The starting design is a 74-residue minibinder that lies against its target, a UspA domain protein from Halobacteria, mainly through one strand and one helix.

The target sequence: MFNRILLPTDGTDAMQTVIDHAIDIASRRDAVIHILYVVDDRAFLTLQDGMKADVIAELEAEGETALEATARLFDDSDIKTTTALRKGDPADEIISYATETDVDLITMGTRRADYTENLVGSVSQSIVARADTPVLTTNLTRDDDI

The starting binder: MSKRRKRLDREEFAEVIKEFEKEYGIEAEVDEDSVYLYINIDDNSILLKLFMNDDDSIEIINLVLDIYEKKVAA

This is the structural model for those sequences.
Amino acid sequence: MFNRILLPTDGTDAMQTVIDHAIDIASRRDAVIHILYVVDDRAFLTLQDGMKADVIAELEAEGETALEATARLFDDSDIKTTTALRKGDPADEIISYATETDVDLITMGTRRADYTENLVGSVSQSIVARADTPVLTTNLTRDDDI
Amino acid sequence: MSKRRKRLDREEFAEVIKEFEKEYGIEAEVDEDSVYLYINIDDNSILLKLFMNDDDSIEIINLVLDIYEKKVAA
């Protein structure tokens, strides 16, 4: 039964449709929404320690802003939410969080990162392939619009 | 520790998926115990991944489709 729903967010305004779906699902099942942001710090592991720390701090600040913005989209609802910030490989951290908290459904949005080529695998594709939890993804743009 | 309802067998699950394909025009793909539903509702493309050995799979499908159906009907 849906008691816990994981909502990974990248903090973009395009998430509104995904948020609306999460509200509908949670309200019908009295579920809690877990809002998760993953700071992908892997690209910066080779920087000098001071520079790395500054970059990571900036990325963490962006993540907290994204979590706050996403949580506000639930303010007009009775839906319970909790927020979390993790660092690491986004797909790995999302799957680990889902296991740690025993979530019943992962619901996430997808968007294209490269408008000059085919729709390419994203964090969501990796999660769909690897997760042991049901996954619902919403693509806000039909494939033929790119 | 499971409090799940009765698990559907493969044939029962396949029959449910065929019904959804007909009623909603969805496309389904089965790979071992994983089921992928490709759903287009209004302007949204949706992928739902489920597991045949998960008692909640049919409930999840019905919930997702009921929500989208009510949005269209309203």
């Amino acid at each position: 039964m849906f008691n816990r729903i994981l909502l990974p967010t990248d903090g973009t305004d395009a998430m509104q449709t995904v948020i609306d779906h999460a509200i509908d699902i949670a309200s019908r099942r009295d579920a809690v929404i877990h809002i998760l942001y993953v700071v992908d710090d892997r690209a910066f592991l080779t920087l000098q320690d001071g520079m790395k720390a500054d970059v990571i701090a900036e990325l963490e600040a962006e993540g907290e802003t994204a979590l706050e913005a996403t949580a506000r989209l639930f303010d007009d609802s009775d839906i319970k939410t909790t927020t979390a910030l993790r660092k690491g490989d986004p797909a790995d951290e999302i799957i680990s969080y889902a296991t740690e908290t025993d979530v019943d459904l992962i619901t996430m949005g997808t968007r294209r990162a490269d408008y000059t080529e085919n729709l390419v695998g994203s964090v969501s594709q990796s999660i769909v392939a690897r997760a042991d939890t049901p996954v619902l993804t919403t693509n806000l743009t039909r494939d033929d619009d790119i | 520790m499971s409090k799940r309802r009765k698990r559907l067998d493969r044939e029962e699950f396949a029959e449910v998926i065929k019904e959804f394909e007909k009623e909603y025009g969805i496309e389904a793909e089965v790979d071992e115990d994983s089921v992928y539903l490709y759903i287009n509702i209004d302007d949204n493309s949706i992928l739902l991944k489920l597991f045949m050995n998960d008692d909640d799979s049919i409930e999840i499908i019905n919930l997702v489709l009921d929500i989208y159906e009510k949005k269209v009907a309203a």

The binder's third strand pairs with a target strand, its Ser45, Leu47 and Lys49 making backbone hydrogen bonds to target Asn139, Thr137 and Val135. Its second helix covers target Phe2, Pro134 and Leu136 and runs along the target helix from His21 to Arg29. All structures and binding outcomes here are computed predictions, and none has been measured.

Round one combines Asp42 to Glu, Lys49 to Ile, Phe51 to Leu and Tyr68 to Met. Loop residue Asp42 has no regular partner, strand residues Lys49 and Phe51 touch target Val128 and the Asp132 to Pro134 loop respectively, and helical Tyr68 hydrogen-bonds to target His21. Put simply, the predicted grip becomes far looser. No reliable pose emerges, and no single edit can be blamed. The starting design remains the parent sequence, which is replaced only when a round improves on it.

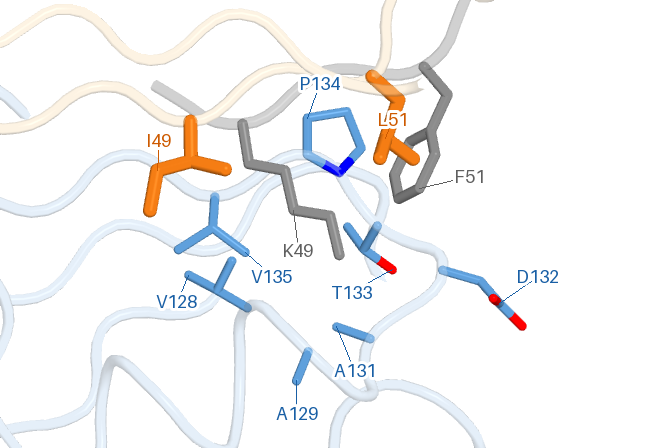
Lys49 to Ile and Phe51 to Leu near target Val128 and Pro134, with old side chains gray, new ones orange and target residues blue. Dashes in these pictures mark polar contacts in a single prediction; the text follows the consensus of the predictions, so the two can differ.

Round two changes Lys49 to His. Besides pairing with the target strand, the lysine rests on target Val128 and hydrogen-bonds to its backbone. I'd call this edit a loser for predicted binding. Histidine keeps those contacts, but binder Leu47 slips off Val128 while binder Glu59 gains target Phe2. The lost packing may explain the decline.

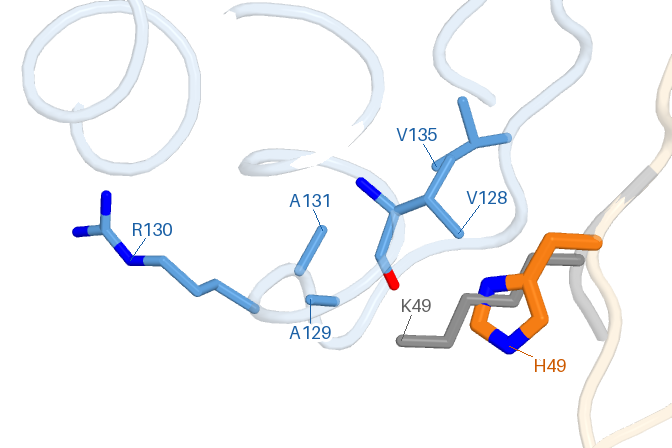
Lys49 to His beside target Val128 and Val135.

Round three tries Phe51 to Asn, replacing the ring that lies across target Asp132, Thr133 and Pro134. Upon this edit, the complex is predicted to form less readily. Asparagine offers only a hydrogen bond to the Asp132 backbone, apparently a poor exchange for broad aromatic packing.

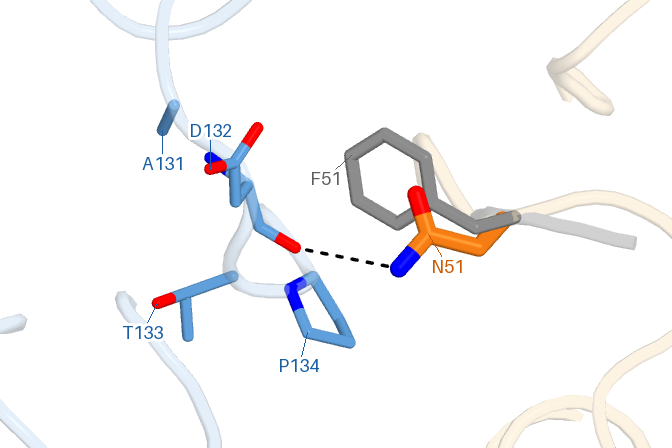
Phe51 to Asn beside target Asp132, Thr133 and Pro134.

Round four brings Ser45 to Lys and Lys49 to His in the paired strand, with Asp56 to Arg and Lys71 to Leu in the helix. Asp56 hydrogen-bonds to the backbone of target Met1, and Lys71 grazes target His21 and Asp24. With these edits, predicted binding improves, and all four enter the parent sequence. Arg56 forms a salt bridge with target Asp104 and bonds to its backbone, while Lys45 adds contact with target Asn139. His49 keeps the lysine's contacts, and Leu71 has no regular partner. Since His49 alone was unfavorable, the gain probably comes from its companions, plausibly the new charge pair.

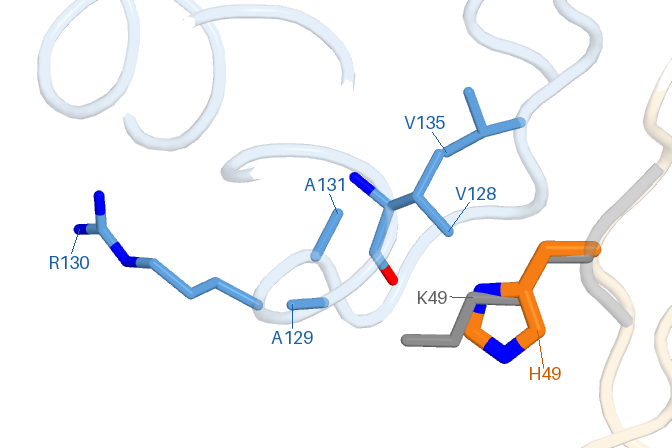
Lys49 to His, one of this round's edits, near target Val128 and Val135.

Round five makes the edit Phe51 to Ile, where the ring meets the target loop around Pro134. Put simply, the binder is expected to stick far less tightly. It finds no dependable pose. Hydrophobicity alone seems insufficient here, as a short, branched side chain cannot reproduce a flat ring.

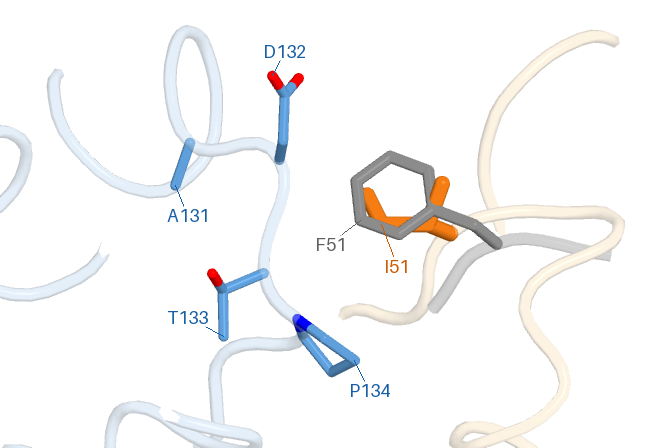
Phe51 to Ile near target Asp132, Thr133 and Pro134.

Round six changes Ile67 to Leu, at a helix position touching target His21 and Ile25. I'd call this a winner for modelled binding, and it is carried forward. Leu67 lies against target His21 and Asp24, binder Leu71 now reaches His21, and binder Ile46 recovers contact with target Leu136. Leucine generally suits helices better than isoleucine and may let this one settle more closely.

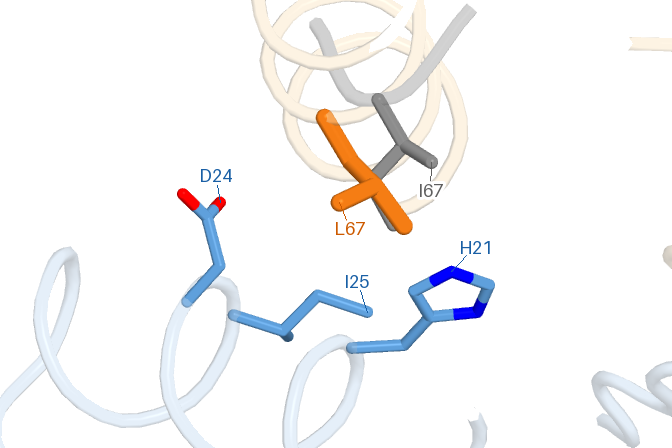
Ile67 to Leu beside target His21, Asp24 and Ile25.

Round seven joins Asp43 to Glu, Leu50 to Arg and Phe51 to Tyr. Loop residue Asp43 has no consistent contact, whereas both strand residues press on target Pro134. Upon these edits, the modelled complex forms far less readily. No trustworthy pose remains. Adding a charge and a hydroxyl around the nonpolar proline ring may be costly, though neither is tested alone.

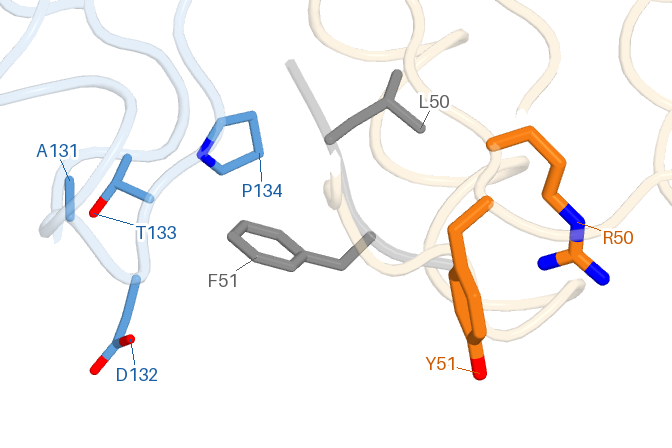
Leu50 to Arg and Phe51 to Tyr, overlaid on the parent's pose near target Asp132 and Pro134.

Round eight tries His49 to Phe, where histidine touches target Val128 and bonds to its backbone. With this edit, predicted binding weakens sharply. The binder cannot be placed with confidence, so it is only a guess that the larger ring fits poorly beside the paired strands.

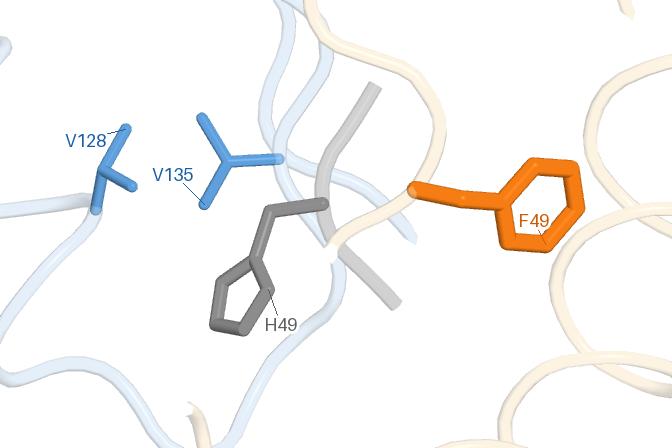
His49 to Phe, overlaid on the parent's pose near target Val128 and Val135.

Round nine changes Asn44 to Gln at the start of the paired strand, where asparagine only brushes target Thr17, Thr138, Asn139 and Thr141. Put simply, the edit is predicted to make the binder stick more tightly, and it joins the parent sequence. Gln44 rests on Thr17 and hydrogen-bonds to target His21, while neighboring binder Asp43 gains backbone bonding to Thr141. The extra methylene probably brings the amide within reach of a partner.

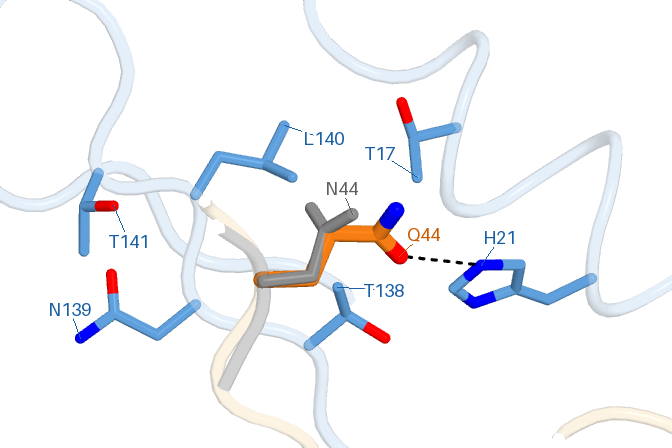
Asn44 to Gln among target Thr17, His21 and Thr141.

Round ten combines Gln44 to Leu, Leu47 to Lys and Glu59 to Lys. Gln44 bonds to target His21, Leu47 lies on target Val128, and helical Glu59 forms a salt bridge with target Arg29. I'd call the set a heavy loser for predicted binding. No credible pose results. Each edit has a possible cost: a lost hydrogen bond, a charge on a nonpolar patch, or a positive group facing arginine.

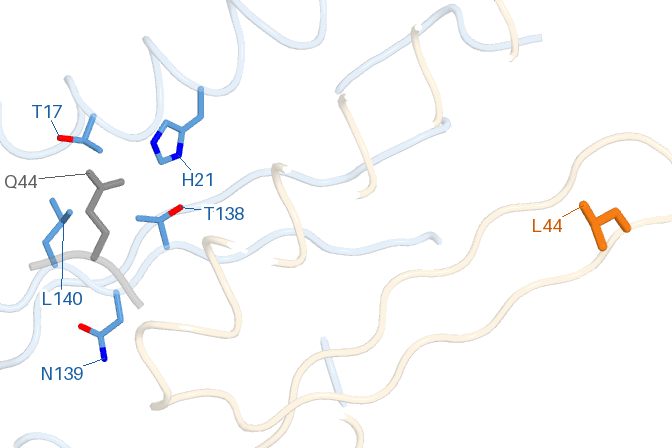
Gln44 to Leu, overlaid on the parent's pose near target Thr17 and His21.

Round eleven makes three strand edits, Ile46 to Met, Leu47 to Met and Leu50 to Val. Ile46 touches target His21 and Leu136, Leu47 touches target Val128, and Leu50 touches target Pro134. Upon these edits, the complex is expected to form more readily, and all three are kept. Met46 spans target His21 and Thr138, Met47 preserves the leucine's contacts, and Val50 only skims Pro134. Relative to the parent, binder Phe51 gains packing on target Thr133 and Pro134, and binder Asp43 gains a salt bridge to target Arg142. Flexible methionines and a smaller valine may together seat the strand better.

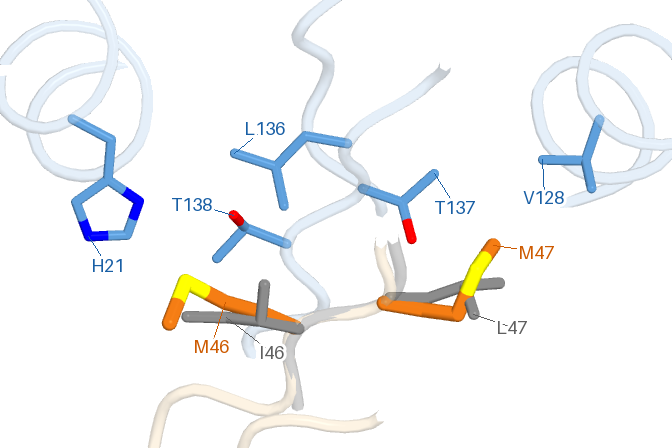
Ile46 to Met and Leu47 to Met near target His21, Val128 and Thr138.

Round twelve brings Met46 to Trp, Leu48 to Ile, His49 to Arg and Leu63 to Gln. The three strand residues lie on target His21 and Thr138, Leu136, and Val128 respectively, while helical Leu63 nestles among target Phe2, Ile25, Arg28 and Arg29. With these edits, computed binding weakens greatly. Trp46 keeps its partners, but Ile48 hardly reaches Leu136, Arg49 stops packing against Val128, and Gln63 loses Ile25. Accumulated loss of nonpolar contact is a likely cause.

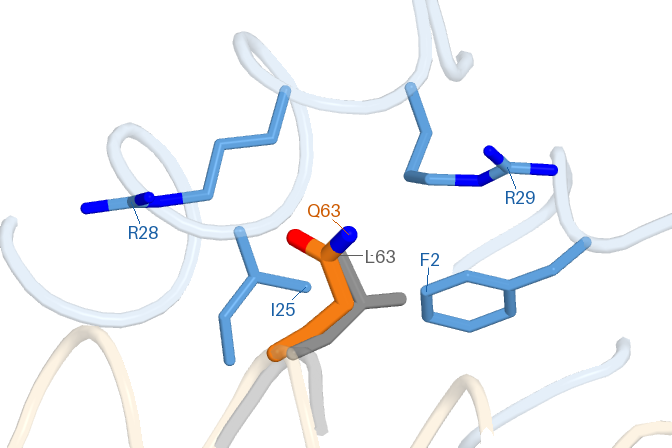
Leu63 to Gln among target Phe2, Ile25, Arg28 and Arg29.

Round thirteen changes His49 to Leu, at the strand position that engages target Val128 and Val135. Put simply, the modelled binder sticks far less tightly. It adopts a different pose in which Leu49 has no lasting target contact, suggesting that leucine is poorly accommodated in the original arrangement.

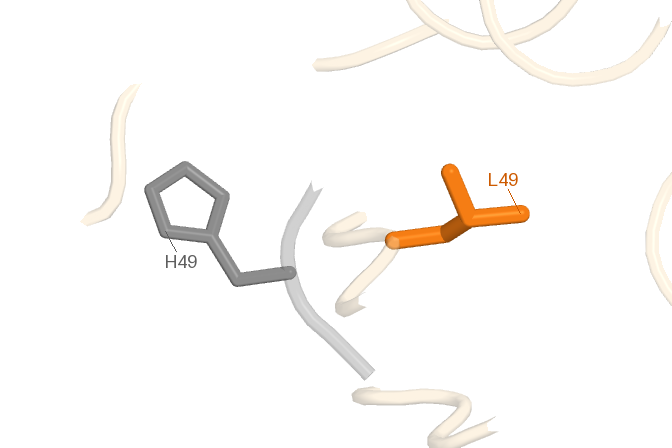
His49 to Leu, with the parent binder overlaid on the variant's pose.

Round fourteen tries His49 to Val, again replacing the side chain that rests on and bonds to target Val128. I'd call this neutral for predicted binding, and the parent sequence keeps histidine. Valine retains only the backbone bond to target Val135, so the Val128 contacts appear dispensable here. Its preference for strands may help, but the contacts do not explain why it fares so differently from leucine and phenylalanine.

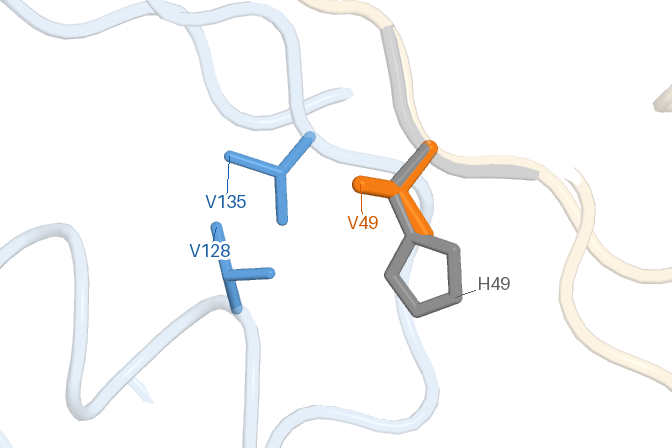
His49 to Val beside target Val128 and Val135.

Round fifteen combines Leu48 to Ile, Phe51 to Tyr, Arg56 to Tyr and Glu59 to Asp. The first two cover target Leu136 and the Pro134 loop, and the others form salt bridges with target Asp104 and Arg29. Upon these edits, the complex is predicted to form much less readily. Ile48 holds Leu136, but Tyr51 scarcely meets the loop. Tyr56 lies on target Met1 and Pro134, and Asp59 on target Met1 and Phe2. Losing both bridges and the ring's packing probably matters, though their shares cannot be separated.

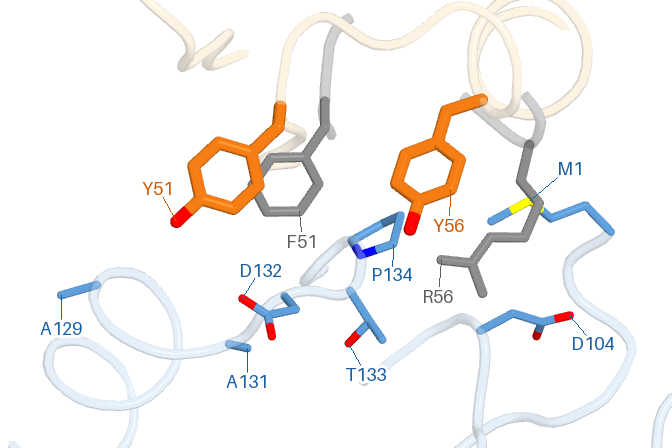
Phe51 to Tyr and Arg56 to Tyr near target Met1, Asp104, Asp132 and Pro134.

Round sixteen changes Ile39 to Met in the second strand, where isoleucine has no regular target partner. With this edit, predicted binding holds about steady, and the parent sequence is unchanged. Methionine just grazes target Leu136, presumably too lightly to count.

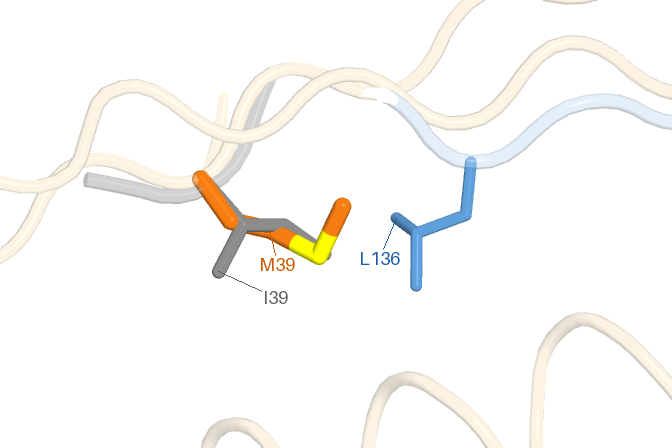
Ile39 to Met near target Leu136.

Round seventeen tries Arg56 to Met. The arginine pairs with target Asp104 and hydrogen-bonds to the backbone of target Val103. Put simply, the expected hold on the target becomes far weaker. Methionine turns to target Phe2 and Pro134, binder His49 loses its bond to target Val128, and binder Phe51 leaves target Thr133 and Pro134. Arginine's polar contacts appear to anchor this end of the interface in a way that nonpolar packing does not.

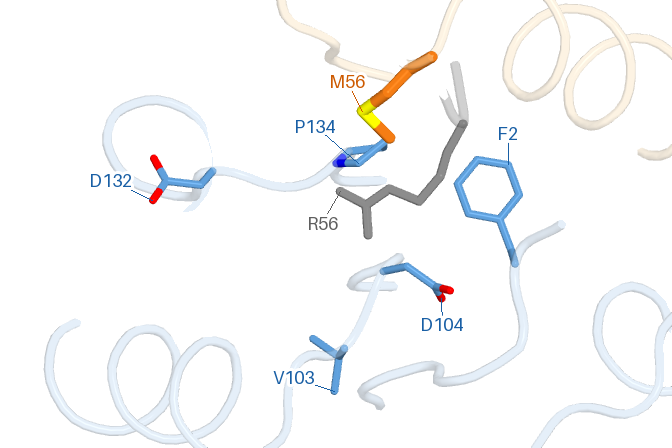
Arg56 to Met near target Phe2, Val103, Asp104 and Pro134.

Round eighteen changes Lys70 to Glu, reversing a helix charge that pairs with target Asp24. I'd call the edit neutral for computed binding, and it is not retained. Glu70 pairs with target Arg28 instead, while binder Asp43 loses its bridge to target Arg142. The target helix offers both charges, which may be why either residue serves.

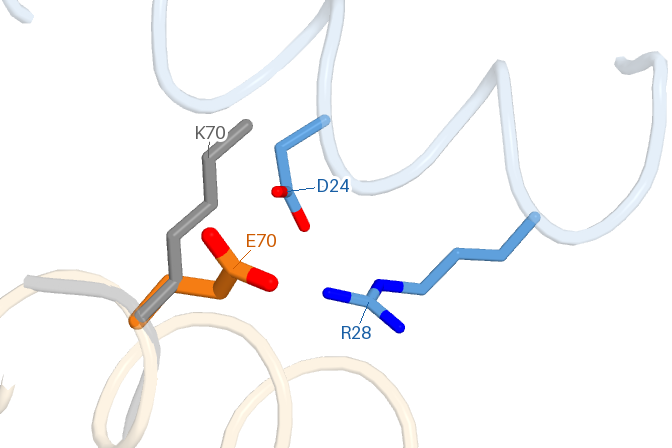
Lys70 to Glu beside target Asp24 and Arg28.

The best design overall comes from round eleven and is predicted to bind far better than the start. It carries Gln44, Lys45, Met46, Met47, His49, Val50, Arg56, Leu67 and Leu71.

Its sequence: MSKRRKRLDREEFAEVIKEFEKEYGIEAEVDEDSVYLYINIDDQKMMLHVFMNDDRSIEIINLVLDLYEKLVAA

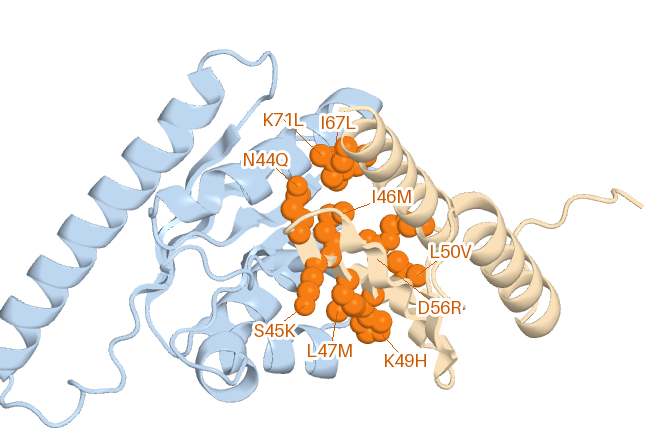
The whole final complex, with the target pale blue, the binder pale orange and side chains that differ from the start as orange spheres.

The predictions favor a binder whose positions 45, 47 and 49 pair with the backbone of target Asn139, Thr137 and Val135, supported by nonpolar side chains at 46 to 48. One end of that strand benefits from glutamine at 44, reaching target His21, and the other from phenylalanine at 51, covering the Pro134 loop. On the helix, they favor arginine at 56 against target Asp104 and leucine at 67 against target His21. Binder Glu59 and Leu63 also look worth keeping, although they are changed only alongside other edits.

The clearest things to avoid are asparagine or isoleucine at binder position 51, methionine at 56, and leucine or phenylalanine at 49, where lysine, histidine and valine are all workable. Position 70 accepts either charge. Overall, predicted binding rises with a well-placed salt bridge and modest adjustments of side-chain length and shape that leave the strand pairing intact.